# Nanobody mutations against a HigA family antidote protein

The target is a bacterial addiction module antidote protein of the HigA family: MAMKKPPHPGRQIRTALEAAGMNITDGAAHLGVTRNTLSRVVNGLAGISPEMAIRLAKAFGGTPDIWVRMQAGYDLAQAMAHQDKIKVTPLKYAQTGKEIRVD

The starting nanobody, numbered sequentially along its chain: QVQLQESGGGLVQAGGSLRLSCAASAADISSFLLGWYRQAPGKERAAAAAAFPDGSTHAADSVKGRFTISRDNAKNTVYLQMNSLKPEDTAVYYCAALVVYPGVTLYWGQGTQVTVSS

All structures and binding effects here are computed predictions, not measurements.

## A50E/F52V

The predicted effect of A50E/F52V on binding is strongly detrimental. In the starting nanobody, our template for comparison, CDR2 residues Ala50 and Phe52 both rest against the target's Ala20, and Phe52 also reaches Met22, His30 and Phe60. The variant cannot be placed reliably on the target. Putting a charge beside this largely nonpolar patch and removing an aromatic ring could each be costly.

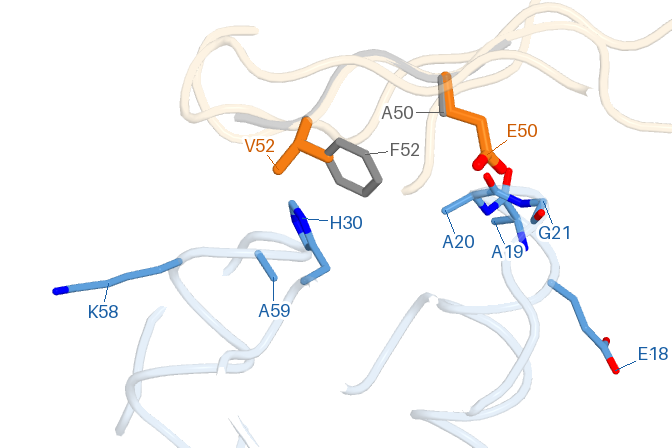
A50E/F52V laid onto the template's pose near target Ala20 and His30, with old side chains gray, new ones orange and target residues blue. Here and below, any dashes link polar atoms that lie close in one sampled model; some don't hold up in repeat predictions, and the text doesn't count them.

## V104A

The modelled grip of the V104A variant neither tightens nor loosens appreciably. In CDR3, Val104 touches the target's Gln12, Thr15 and Trp67, and its backbone hydrogen-bonds to Gln12. Alanine gives up Trp67 but keeps the rest, suggesting that valine's extra bulk is dispensable. The template keeps valine.

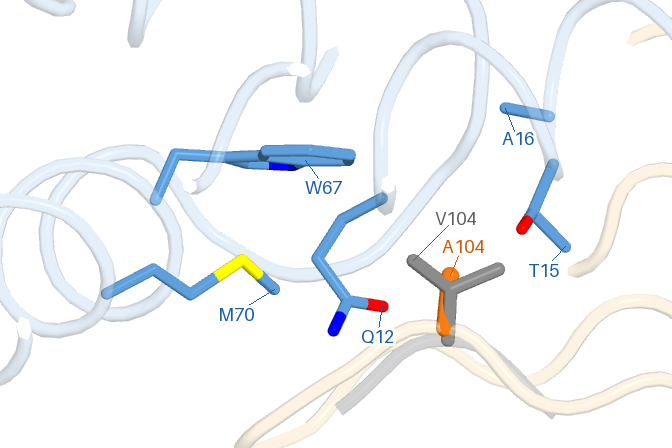
V104A beside target Gln12, Thr15 and Trp67.

## F52Y/L106V

In this binder, F52Y/L106V is predicted to reduce binding. Tyrosine adds a hydroxyl to the ring facing the target's Met22 and His30, while valine shortens the CDR3 side chain lying against target Ala19. No dependable binding mode emerges, and the two mutations cannot be judged separately.

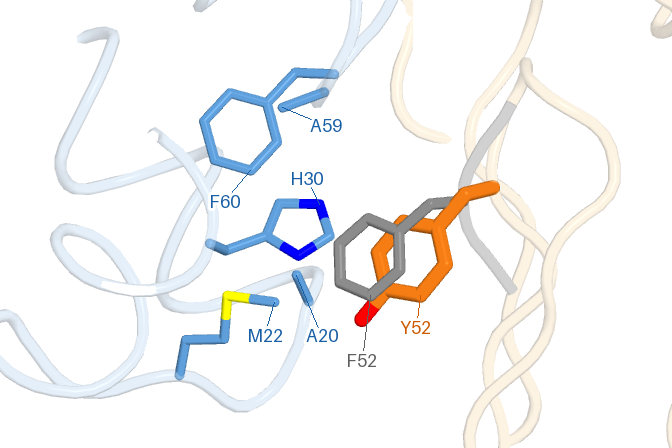
F52Y with target Ala20, Met22, His30 and Phe60.

## L98F

The computed effect of L98F is unfavorable. Leu98 in CDR3 contacts Ala16 on a target helix, and phenylalanine extends to Thr15 and Ala19 as well. However, the binder's Val104 loses its hydrogen bond to Gln12 and its contact with Trp67. The larger ring probably gains its contacts by unsettling the rest of the loop.

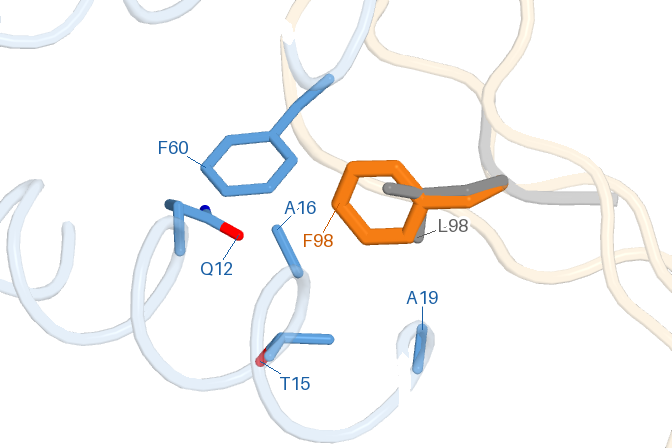
L98F beside target Thr15, Ala16 and Ala19.

## F52N

The predicted grip of the F52N variant loosens sharply. A small polar amide replaces the ring that spans the target's Ala20, Met22, His30 and Phe60, and the modelled placement becomes uncertain. Since this is a single mutation, it points to Phe52 as an anchor, probably through its broad hydrophobic surface.

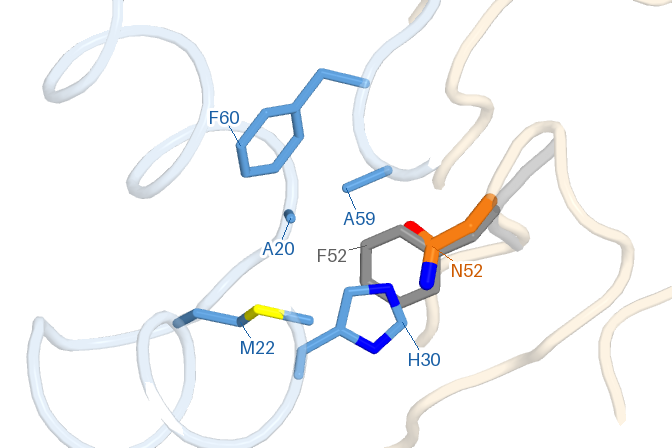
F52N facing target Ala20, Met22, His30 and Phe60.

## A50G

In this binder, A50G is expected to reduce binding. Glycine removes the methyl group that meets the target's Ala20, and no convincing complex is obtained. That small contact may matter, or glycine may make the binder's backbone too flexible here.

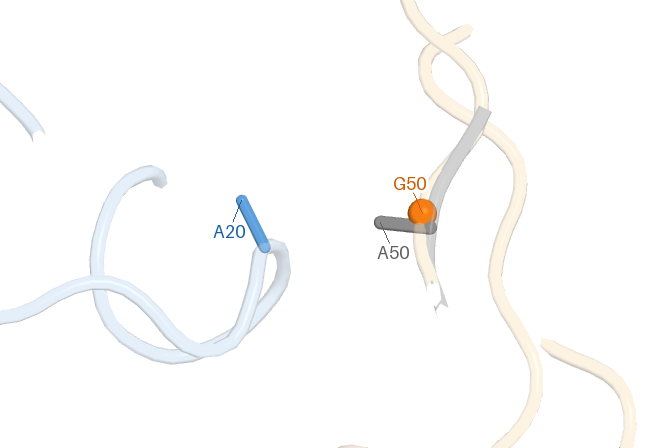
A50G opposite target Ala20.

## G103W

The predicted effect of G103W is essentially neutral. Gly103 in CDR3 only grazes the target's Gln12 and Met70, whereas tryptophan lies against Met3, Pro6 and Gln12. Contact with the target's N-terminal stretch apparently adds little, so glycine stays.

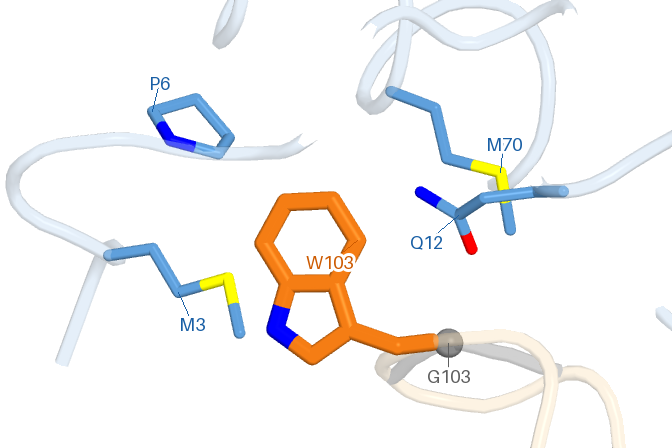
G103W with target Met3, Pro6, Gln12 and Met70.

## P102N

The modelled grip of the P102N variant tightens. Pro102 in CDR3 just brushes the target's Met70, asparagine makes no lasting target contact, and neighboring Tyr101 loses its contact with target Ile66. The contacts do not explain the gain, although removing proline might let the loop settle more comfortably. P102N joins the template.

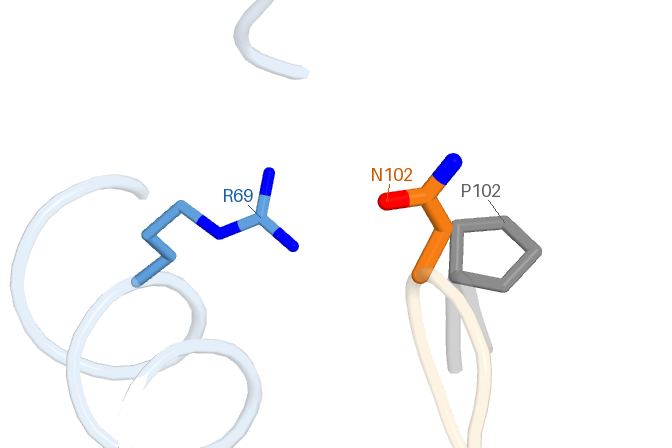
P102N with target Arg69.

## S31N/V104A

In this binder, S31N/V104A leaves predicted binding about the same. Ser31 in CDR1 hardly reaches the target's Gly61, while asparagine contacts it and hydrogen-bonds to the Gly62 backbone. Ala104 keeps its hold on Gln12 but loses Thr15 and Trp67. The changes may offset each other, or both may be minor. Neither is carried forward from this design.

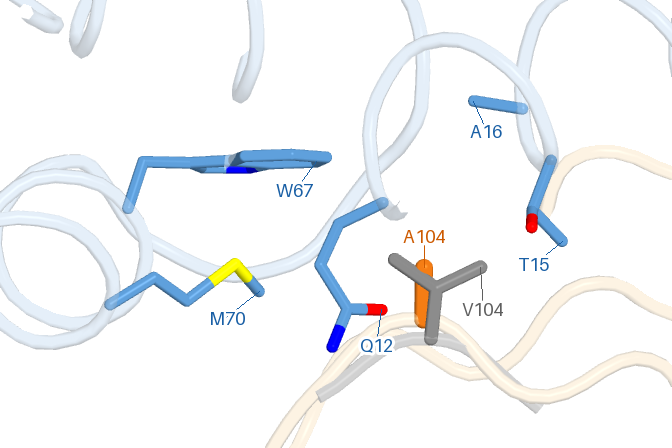
V104A near target Gln12, Thr15 and Trp67.

## A50Y/N102I

The computed effect of A50Y/N102I is severely detrimental. Tyrosine puts a large ring where a methyl meets the target's Ala20, and isoleucine replaces an asparagine with no stable partner on the target. The resulting pose is too uncertain to interpret. Crowding at position 50 is plausible, but the loss of Asn102 may also contribute.

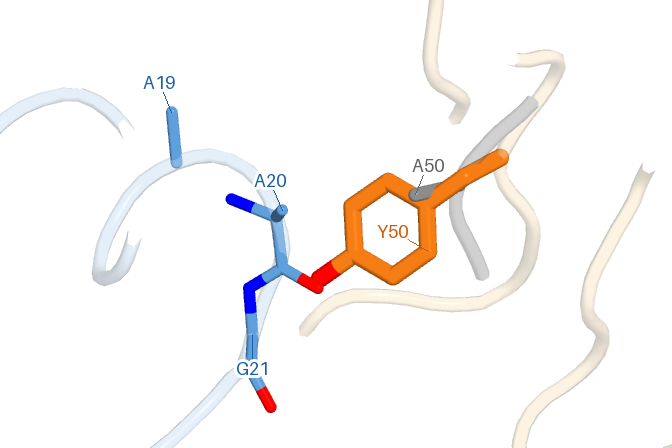
A50Y beside target Ala19, Ala20 and Gly21.

## F52Y/S56P

The predicted grip of the F52Y/S56P variant loosens. Tyr52 touches the target's Ala20, Met22 and His30, just as phenylalanine does in the current template, and Pro56 loses serine's marginal contact with His30. So small a change in contacts explains little. The hydroxyl may be unwelcome, or proline may strain CDR2. Both designs containing F52Y fare worse, but neither tests it alone.

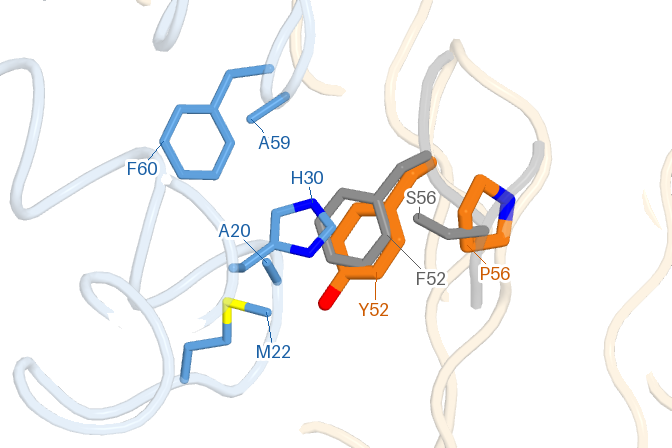
F52Y/S56P near target Ala20, Met22 and His30.

## L33Y/P53Y

In this binder, L33Y/P53Y is predicted to reduce binding greatly. Leu33 in CDR1 contacts the target's Ala20 and Phe60. Tyrosine keeps both, adds Ala19 and hydrogen-bonds to the Ala20 backbone. In CDR2, Pro53 rests on target Ala59, whereas Tyr53 reaches Lys58, Phe60 and Gly61 and forms a backbone-to-backbone hydrogen bond with Ala59.

The added contacts do not account for the loss. The rings may be awkward to accommodate, or CDR2 may depend on proline's rigidity.

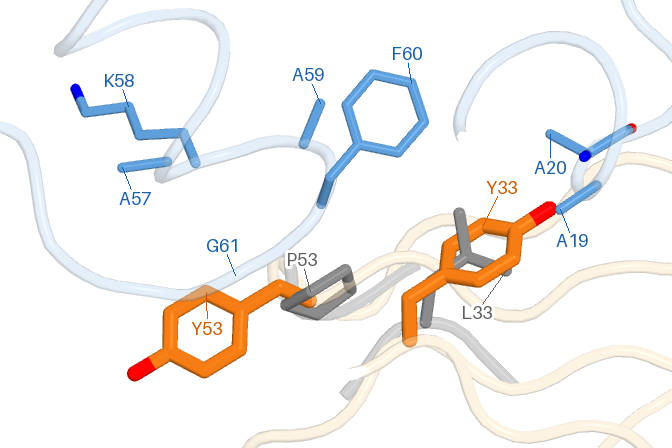
L33Y/P53Y with target Ala19, Ala20 and Lys58 through Gly61.

## H58R

The predicted effect of H58R is favorable. In the current template, His58 of CDR2 contacts only the target's Met22. Arginine keeps that contact, hydrogen-bonds to the Gly21 backbone and forms a salt bridge with Asp26. Elsewhere, the binder's Leu98 picks up Thr15. Arginine likely suits this spot because its long chain can lie along methionine while its positive tip reaches the carboxylate. H58R joins P102N in the template.

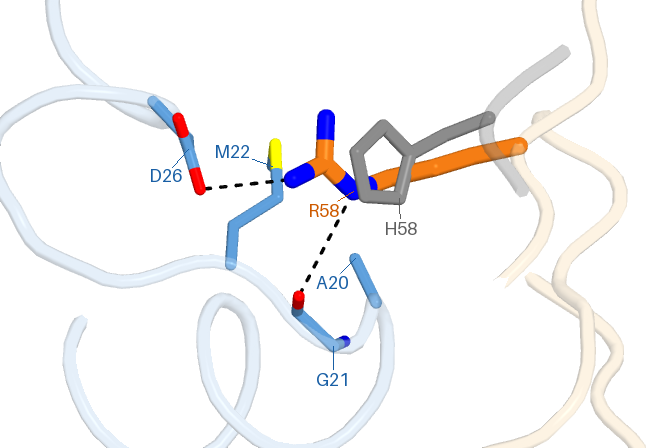
H58R with target Gly21, Met22 and Asp26.

## G103Y

The computed grip of the G103Y variant stays about the same. Glycine skims the target's Gln12, Ile66 and Met70, while tyrosine settles against Met3 and Gln12. As with tryptophan, an aromatic ring fits here without evident benefit, and the template is unchanged.

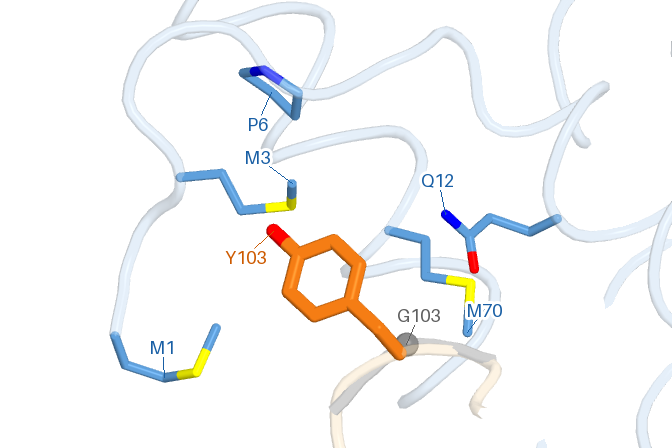
G103Y near target Met3, Gln12 and Met70.

## L33Y/V104L

In this binder, L33Y/V104L is expected to reduce binding heavily. Tyr33 hydrogen-bonds to the target's Ala19 backbone but loses leucine's contact with Phe60. Leu104 keeps Trp67 and Met70, trades Thr15 for Ala16 and loses the backbone hydrogen bond to Gln12.

The binder's Ala50 also leaves Ala20, and Leu98 leaves Thr15 and Ala19. This suggests that the added bulk shifts the binder on the helix, though either mutation could be responsible.

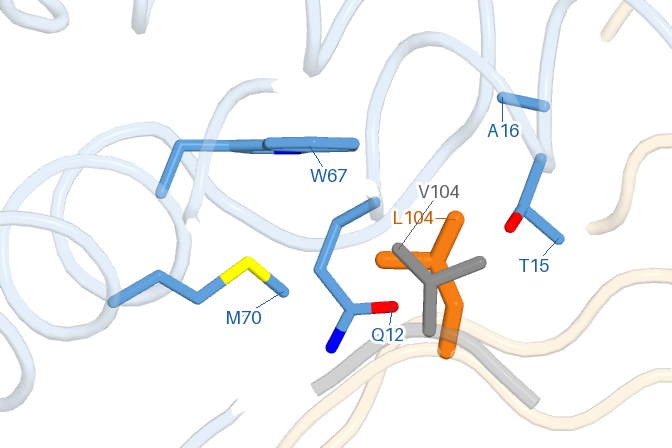
V104L with target Gln12, Thr15, Ala16, Trp67 and Met70.

## V104A/L106I

The predicted effect of V104A/L106I is favorable. Ala104 gives up the target's Trp67 and Met70 but keeps Thr15 and the hydrogen bond to Gln12. Ile106 retains leucine's contacts with Thr15 and Ala19 and adds Glu18, while the binder's Leu98 gains Phe60.

CDR3 may now fit the helix more closely. V104A alone is neutral in the starting nanobody, but L106I is never tested alone, so the credit belongs to the pair. Both enter the template.

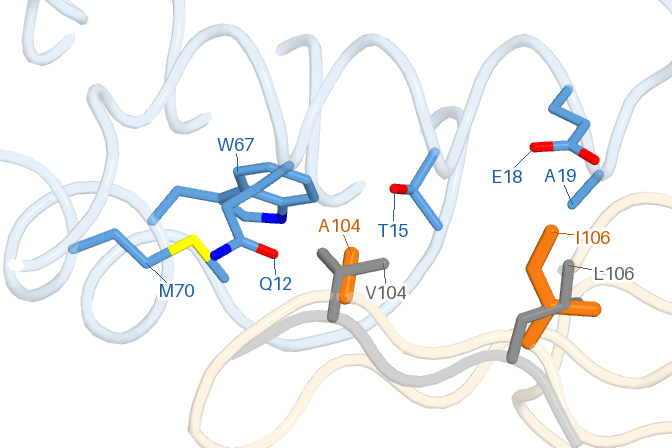
V104A/L106I along target Gln12, Thr15, Glu18 and Ala19.

## The resulting nanobody

The best design overall carries H58R/P102N/V104A/L106I: QVQLQESGGGLVQAGGSLRLSCAASAADISSFLLGWYRQAPGKERAAAAAAFPDGSTRAADSVKGRFTISRDNAKNTVYLQMNSLKPEDTAVYYCAALVVYNGATIYWGQGTQVTVSS

It is predicted to bind far better than the starting nanobody, with moderate confidence in the modelled interface.

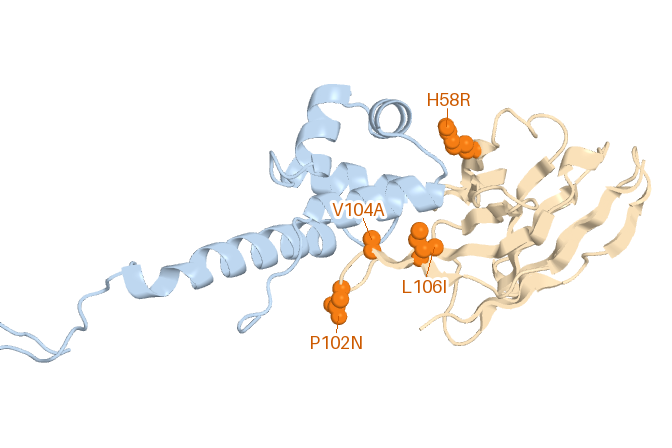
The whole final complex, with the target pale blue, the binder pale orange and side chains that differ from the start as orange spheres.

## What this target wants from a binder

The predictions favor a close, mostly nonpolar fit around the target's helix from Gln12 to Ala20 and the neighboring Phe60. On the binder, that means leucine at 33 and 98, alanine at 50, and phenylalanine at 52 reaching toward Met22 and His30. Pro53, Val100 and framework Tyr37 complete the modelled interface, although none is tested alone. Pro53 meets the target's Ala59 and Phe60, Val100 meets Gly61, Gly62 and Trp67, and Tyr37 hydrogen-bonds to the backbone of Glu18 and Ala19.

Beside this patch, the predictions favor arginine at binder position 58, paired with target Asp26. In CDR3, they favor asparagine over proline at 102, and alanine at 104 together with isoleucine at 106, preserving the backbone hydrogen bond from 104 to Gln12.

They disfavor glycine at 50, asparagine at 52 and phenylalanine at 98. Glutamate or tyrosine at 50, valine or tyrosine at 52, tyrosine at 33 or 53 and leucine at 104 are also suspect, though seen only in combinations. Aromatic rings at 103 bring no predicted gain, and added contacts alone are a poor guide on this surface.